The surface covered by the binder lies on a bacterial polyketide cyclase/dehydrase and is formed mainly by helices and loops from the two ends of its chain, including the C-terminal tail. The binder is an antibody Fv. All structures and binding outcomes described here are computer predictions, and none has been measured.

Target sequence: MSKVSMSTRIDASANQVWKVLSDFNGIPVFVDAFEKSTMEGLGVGAVRSLTLKSGGPPIVEKLERIDELAKTLSYSIVTSPLPLKDYFSTVEVIDLGSGQCEVKWYSTFEPKDVPEAEAVKIVEGVYTGGFEGLKKLFGAKLLK

Starting design: VH: QVQLLESGAVLARPGTSVKISCKASGFSLTDRFMHWVKQRPGQGLEWIGGNDAGDGEPMYDPKFQGRVTITADTSTSTVFMELSSLRSEDTAVYYCARTQAISLDYWGQGTLVTVSS VL: DIQMTQSPSSLSASVGDRVTITCKASQDIRKLLSWYQQKPEKAPKSLIYYADSLEDGVPSRFSGSGSGTDYTLTISSLQPEDFATYYCLQPGWDTPTFGGGTKVEIK

Binder residues carry the prefix H: or L: for the heavy or light chain, and unprefixed residues belong to the target. Numbering is sequential along each chain rather than by an antibody scheme. Each trial is made on, and compared with, the working design, meaning the best design so far.

In the starting model, the heavy chain meets Asp11, Gln16 and the stretch from Leu137 to Lys144. The light chain lies across Gln16, Lys19, Val20, Asp23 and Val29, and also reaches Leu137, Leu142 and Leu143.

In trial 1, H:A101S + L:Y49G sends predicted binding sharply down. H:Ala101 in CDR-H3 rests against Gln16 and Phe138, and the framework residue L:Tyr49 also lies against Gln16. The variant cannot be placed on the target with confidence, so its contacts are unknown. Serine brings a hydroxyl to a partly nonpolar site and glycine removes an entire ring, and either could be responsible. The starting design remains the working design.

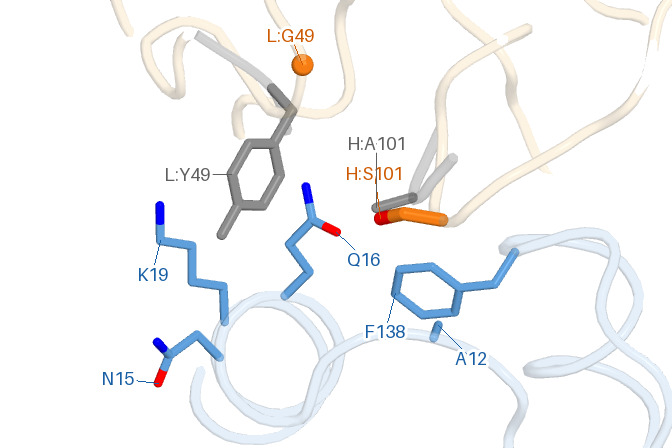
H:A101S + L:Y49G near Gln16, Lys19 and Phe138, with old side chains in gray, new ones in orange and target residues in blue. In every panel, a dashed line is a polar contact in that particular model; some don't hold up in repeat predictions, and the text doesn't count them.

In trial 2, the calculations indicate that H:F33R + L:E55H strongly disfavors complex formation. H:Phe33 in CDR-H1 covers Ala140 and Leu142, whereas L:Glu55 in CDR-L2 only grazes Gln16. No reliable binding mode emerges. Arginine would put a positive charge on a nonpolar patch next to Lys141, a plausible cost, although the two edits are not separated. Both are discarded.

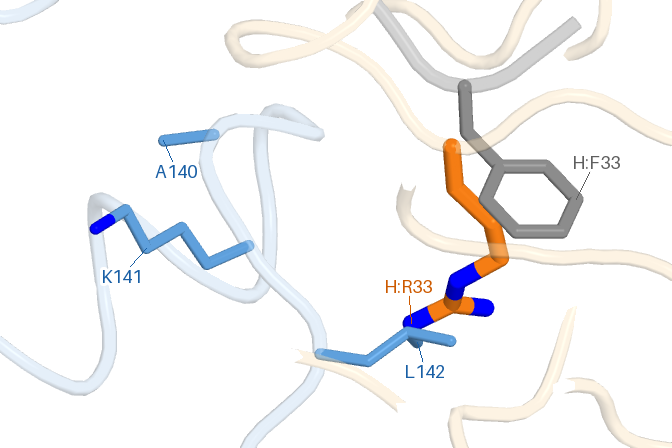
H:F33R beside Ala140, Lys141 and Leu142.

With H:T99I + H:A101M + L:S53Y in trial 3, predicted binding weakens greatly. The original side chains are all small: H:Thr99 in CDR-H3 touches Ala140, H:Ala101 sits against Gln16 and Phe138, and L:Ser53 in CDR-L2 meets Lys19. Enlarging them together may crowd the interface, but the modelled complex is too uncertain to show where. The working design is unchanged.

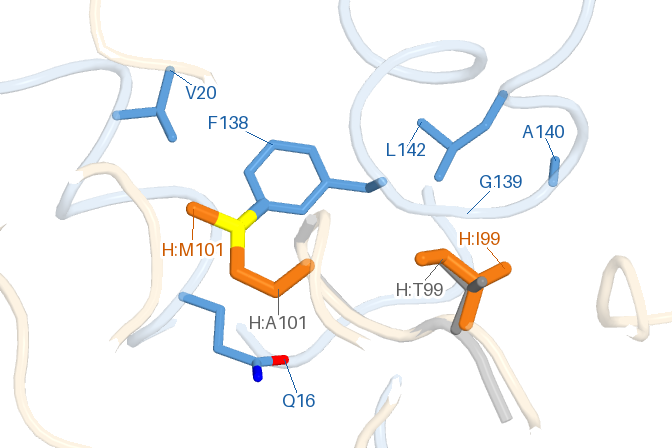
H:T99I + H:A101M with Gln16, Phe138, Gly139 and Ala140.

Trial 4 introduces L:Y49L + L:P96A, and relative to the working design the computed affinity is much lower. L:Tyr49 lies against Gln16, and L:Pro96 in CDR-L3 against Leu142. Again no dependable placement is found. Leucine lacks the flat face of tyrosine, and alanine lacks the ring that restrains the loop, so lost packing or altered loop shape could contribute. Neither edit is kept.

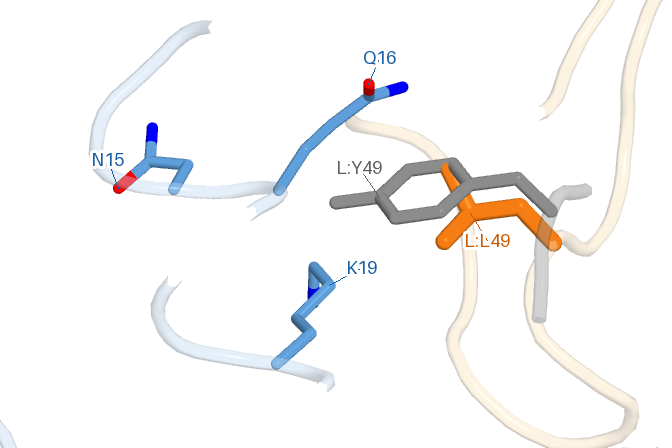
L:Y49L near Asn15, Gln16 and Lys19.

In trial 5, the L:D56S form of the binder is predicted to grip the target about as tightly as the working design. Neither aspartate nor serine at this CDR-L2 position makes a stable contact, which suggests that the charge matters little. Elsewhere, L:Tyr50 gains contact with Lys19 and L:Trp93 with Val29, while H:Gln100 loses its hydrogen bond to Gln16. The edit is not carried forward.

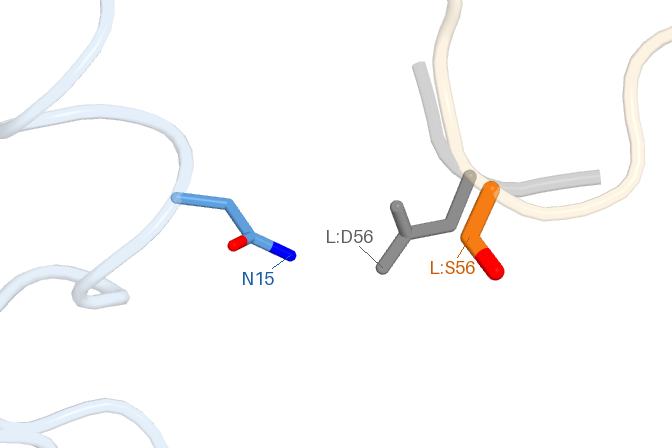
L:D56S with Asn15.

Trial 6 sets H:D52E + H:T99I + L:Y50F against the working design, which holds a large advantage in predicted binding. H:Asp52 in CDR-H2 forms a salt bridge with Lys141, and H:Thr99 touches Ala140. L:Tyr50 in CDR-L2 lies on Val20 and Asp23 and hydrogen bonds to the latter. Glutamate keeps its charge at a longer reach, while isoleucine and phenylalanine each lack a hydroxyl. With no trustworthy structure for the variant, the loss cannot be assigned, and all three edits are dropped.

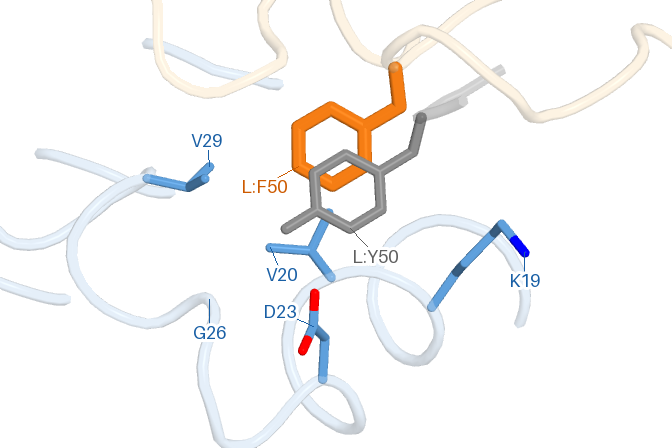
L:Y50F among Lys19, Val20, Asp23 and Val29.

In trial 7, H:T99F sends predicted binding up. Threonine touches Ala140, whereas the new ring lies against Gly139. Glycine has no side chain and leaves its backbone accessible, so a broad nonpolar ring probably covers it well. The gain comes even though H:Trp47 loses contact with Leu142 and L:Gly92 loses its backbone hydrogen bond to Leu143. This variant becomes the working design.

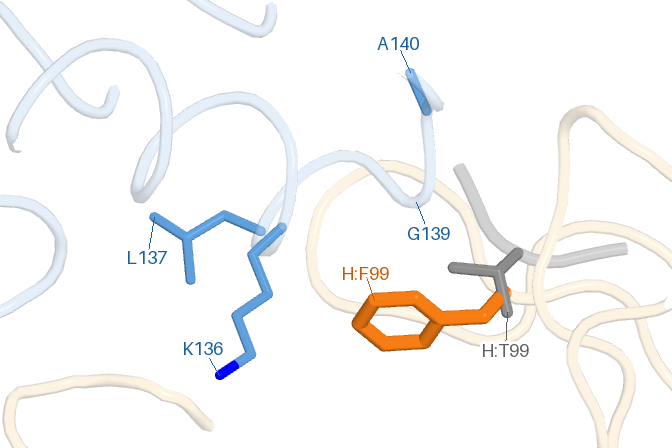
H:T99F beside Leu137, Gly139 and Ala140.

In trial 8, the calculations indicate that H:T30Y + H:A101M disfavors complex formation. H:Thr30 in CDR-H1 only brushes Lys141, and tyrosine finds no lasting partner. H:Met101 reaches the same Gln16 and Phe138 as alanine. H:Phe99 gains contact with Leu142 and H:Asp31 no longer sits near the like-charged Asp11, but H:Arg32 loses its salt bridge and hydrogen bond to Asp11. The added bulk may displace CDR-H1, though which edit does so is unclear. Both are set aside.

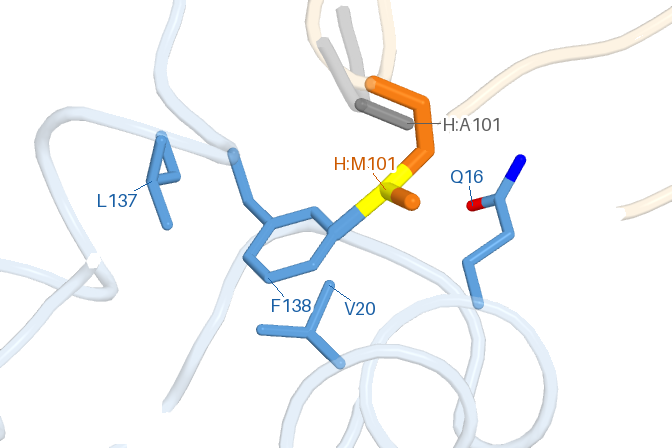
H:A101M near Gln16, Val20, Leu137 and Phe138.

With L:R30Y in trial 9, predicted binding weakens. L:Arg30 in CDR-L1 rests on Val29 and hydrogen bonds to the backbone of Pro28 and Glu35, although it lies near the like-charged Lys53. Tyrosine exchanges those bonds for one to the Ser37 backbone and contacts Pro28, Val29 and Lys36. Wider contact thus brings no benefit, perhaps because a flexible, positive side chain suits this site better than a rigid, neutral ring. Arginine stays in the working design.

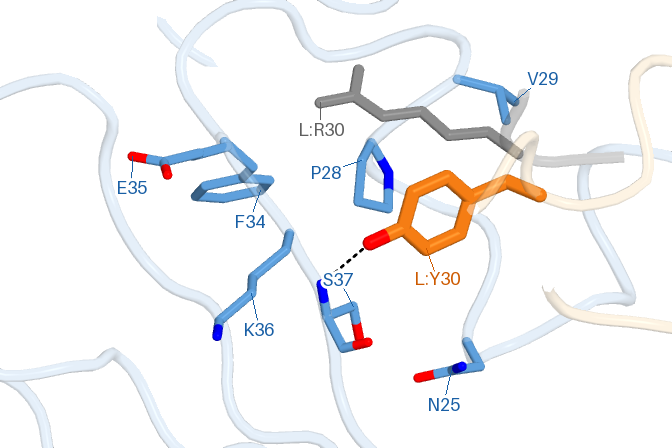
L:R30Y with Pro28, Val29, Glu35, Lys36 and Ser37.

Trial 10 introduces L:Y49T + L:Y50F, and the computed affinity falls far below that of the working design. Here L:Tyr49 covers Gln16 and Lys19, while L:Tyr50 spans Val20, Asp23 and Val29 and hydrogen bonds to Asp23. The variant has no well-defined position on the target. Threonine offers much less surface and phenylalanine cannot make that hydrogen bond, so either loss could matter. Both tyrosines are retained.

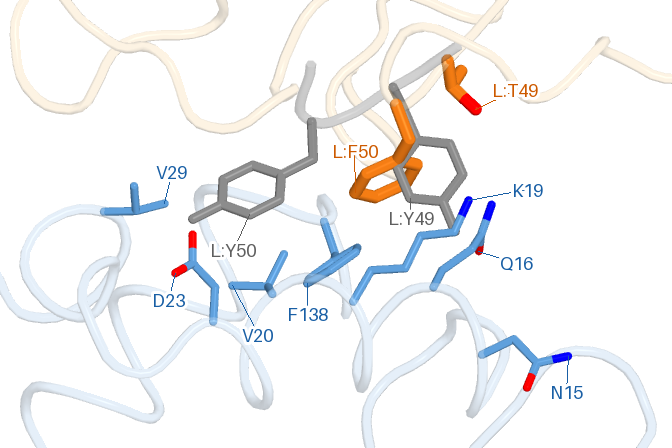
L:Y49T + L:Y50F near Gln16, Lys19, Val20, Asp23 and Val29.

In trial 11, the H:F99P form of the binder is predicted to grip the target less tightly. Phenylalanine lies against Gly139, but proline makes no persistent contact. This supports the inference that the reach of the aromatic ring is useful, although proline may also distort CDR-H3. The working design keeps H:Phe99.

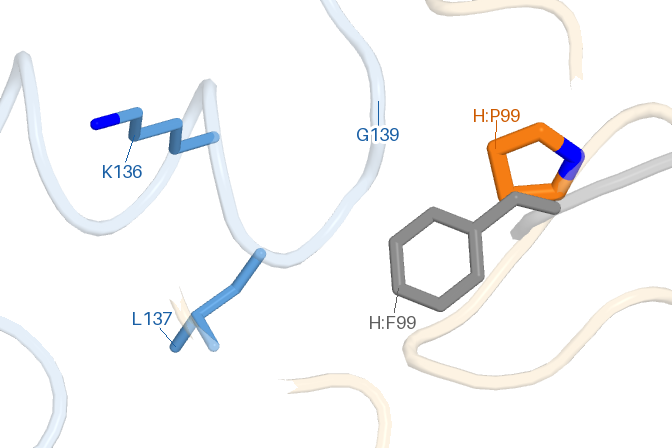
H:F99P with Lys136, Leu137 and Gly139.

Trial 12 compares H:Q100M + H:A101P + L:R30N with the working design, and predicted binding heavily favors the latter. In CDR-H3, H:Met100 gives up the glutamine's hydrogen bond to Gln16 and touches Ala12 instead, while H:Pro101 still meets Gln16 and Phe138. L:Asn30 keeps Val29 but loses the arginine's bonds to the Pro28 and Glu35 backbone. L:Tyr49 also loses contact with Lys19. The combined loss of polar contacts is a possible cause, and the edits are not kept.

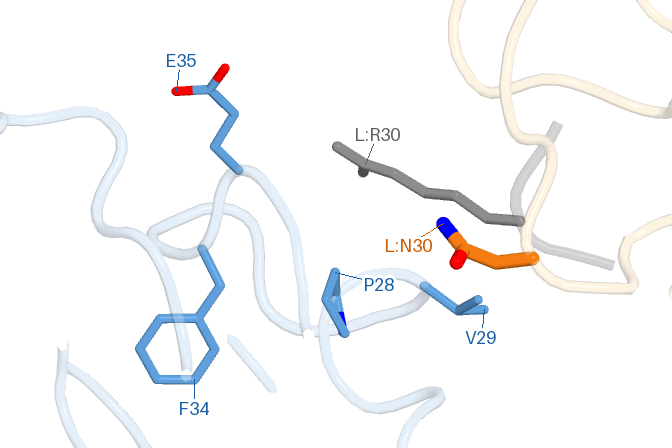
L:R30N beside Pro28, Val29, Phe34 and Glu35.

In trial 13, H:D31K + H:P58T + L:S53A sends predicted binding up. In CDR-H1, H:Asp31 sits unfavorably close to Asp11, and lysine turns that pairing into a salt bridge, while H:Arg32 loses its own bridge to Asp11. Position H:58 in CDR-H2 has no stable contact before or after, but its neighbor H:Glu57 gains a salt bridge with Lys144. L:Ala53 touches Lys19 as serine does. Better charge matching is a reasonable explanation, though no edit is tested alone. All three enter the working design.

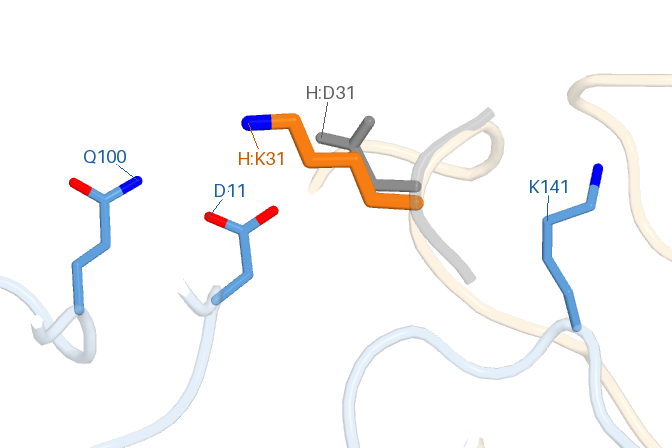
H:D31K near the target's Asp11, Gln100 and Lys141.

In trial 14, the calculations indicate that H:F33V + L:R30K favors complex formation. H:Phe33 rests on Ala140, whereas the smaller valine contacts Lys141 and Leu142 and forms a backbone-to-backbone hydrogen bond with Gly139, suggesting a closer approach to the tail. L:Lys30 keeps the positive charge and the packing on Pro28 and Val29, without the arginine's backbone bonds or its proximity to Lys53. H:Arg32 now lies against Asp11 and H:Asp52 against Leu142, while the salt bridge from H:Lys31 to Asp11 disappears. Both edits are carried forward, their separate contributions unknown.

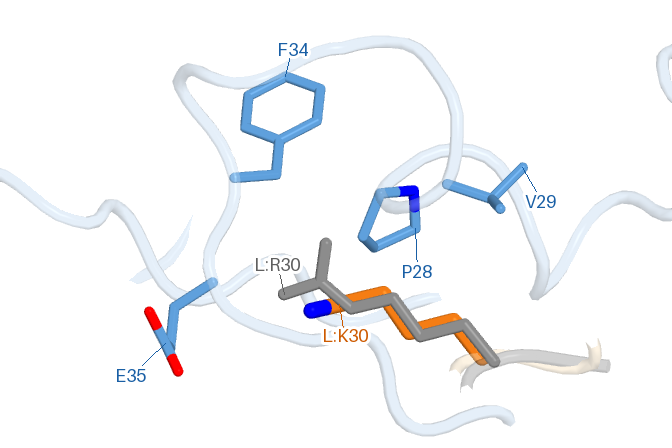
L:R30K beside Pro28, Val29, Phe34 and Glu35.

With H:D52K in trial 15, predicted binding weakens. Aspartate contacts Leu142, whereas lysine lies against Ala140 and hydrogen bonds to its backbone. Nearby, H:Glu57 loses its salt bridge with Lys144 and H:Met59 loses contact with Leu142. A long, positive side chain probably fits poorly beside a tail that already bears Lys141 and Lys144. H:Asp52 is retained.

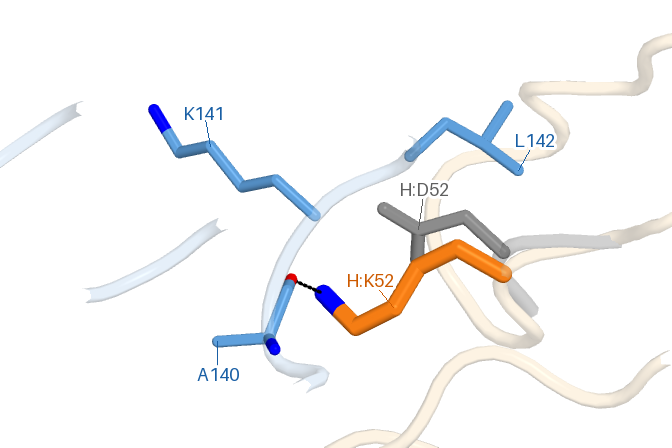
H:D52K with Ala140, Lys141 and Leu142.

Trial 16 introduces H:F99H, and the computed affinity is much lower than that of the working design. H:Phe99 now touches both Gly139 and Leu143. Histidine keeps these contacts and adds a hydrogen bond to the Leu137 backbone, so the contacts alone do not explain the loss. The cost of burying a polar ring is one possibility. The edit is discarded.

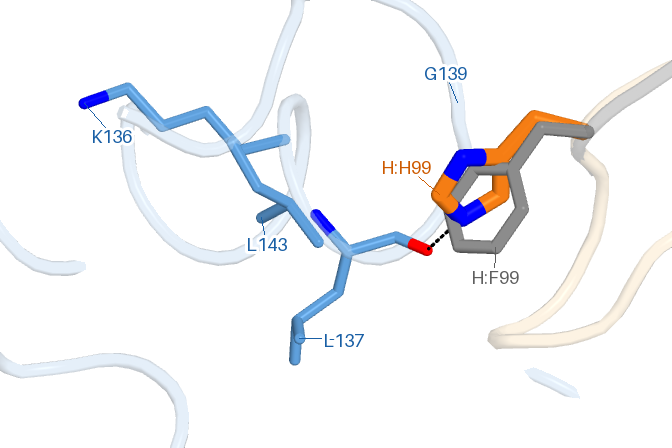
H:F99H among Leu137, Gly139 and Leu143.

In trial 17, the H:F99T + H:I102A form of the binder is predicted to grip the target far less tightly. Threonine keeps Gly139 but no longer reaches Leu143. H:Ala102 in CDR-H3 preserves the isoleucine's contact and backbone hydrogen bond with Leu137, using a much smaller side chain. H:Ala101 loses contact with Gln16, and L:Trp93 with Leu143. H:Arg32 gains contact with Gly139, and H:Asp52 and H:Asp55 form salt bridges with Lys141, but these apparently cannot offset the reduced nonpolar packing. Neither edit is kept.

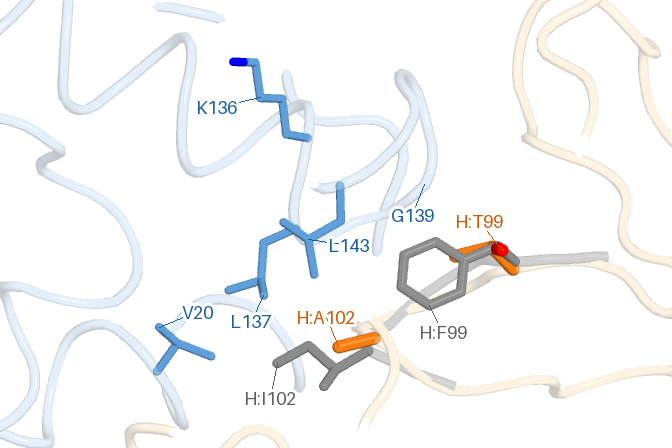
H:F99T + H:I102A near Val20, Leu137, Gly139 and Leu143.

The best design overall is that of trial 14, which carries H:D31K + H:F33V + H:P58T + H:T99F + L:R30K + L:S53A. It is predicted to bind far better than the starting design, and its interface is modelled with confidence.

Final design: VH: QVQLLESGAVLARPGTSVKISCKASGFSLTKRVMHWVKQRPGQGLEWIGGNDAGDGETMYDPKFQGRVTITADTSTSTVFMELSSLRSEDTAVYYCARFQAISLDYWGQGTLVTVSS VL: DIQMTQSPSSLSASVGDRVTITCKASQDIKKLLSWYQQKPEKAPKSLIYYADALEDGVPSRFSGSGSGTDYTLTISSLQPEDFATYYCLQPGWDTPTFGGGTKVEIK

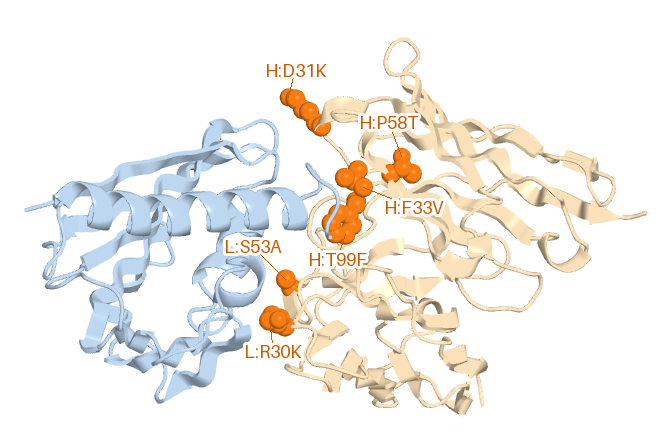
The whole final complex, with the target in pale blue, the binder in pale orange and side chains that differ from the start as orange spheres.

For this target, the predictions favor close, largely nonpolar packing from Leu137 to Leu143, secured by backbone hydrogen bonds from H:Val33, H:Gln100 and H:Ile102. The clearest preference is for a large nonpolar ring at H:99, over Gly139 and Leu143, where phenylalanine outperforms threonine, proline and histidine. Around it, the favored design has valine at H:33, small alanine at H:101 against Phe138, isoleucine at H:102 against Leu137, H:Met59 on Leu142 and L:Trp93 on Leu143. On the neighboring surface it keeps H:Gln100 and L:Tyr49 at Gln16, and L:Tyr50 across Val20 and Asp23. Apart from H:99, the evidence for these choices comes from modelled contacts or combined edits.

The predictions also favor complementary charges around this core: positive residues at H:31 and H:32 near Asp11, L:Lys31 at Asp23, and acidic residues at H:52 and H:57 toward the lysine-bearing tail. A flexible, positive side chain at L:30 appears to suit Pro28 and Val29. They disfavor histidine or proline at H:99, lysine at H:52, tyrosine at L:30, and every tested combination that replaces H:Ala101, L:Tyr49 or L:Tyr50. An added hydrogen bond or salt bridge does not by itself raise predicted binding, particularly when packing on the tail is lost in exchange.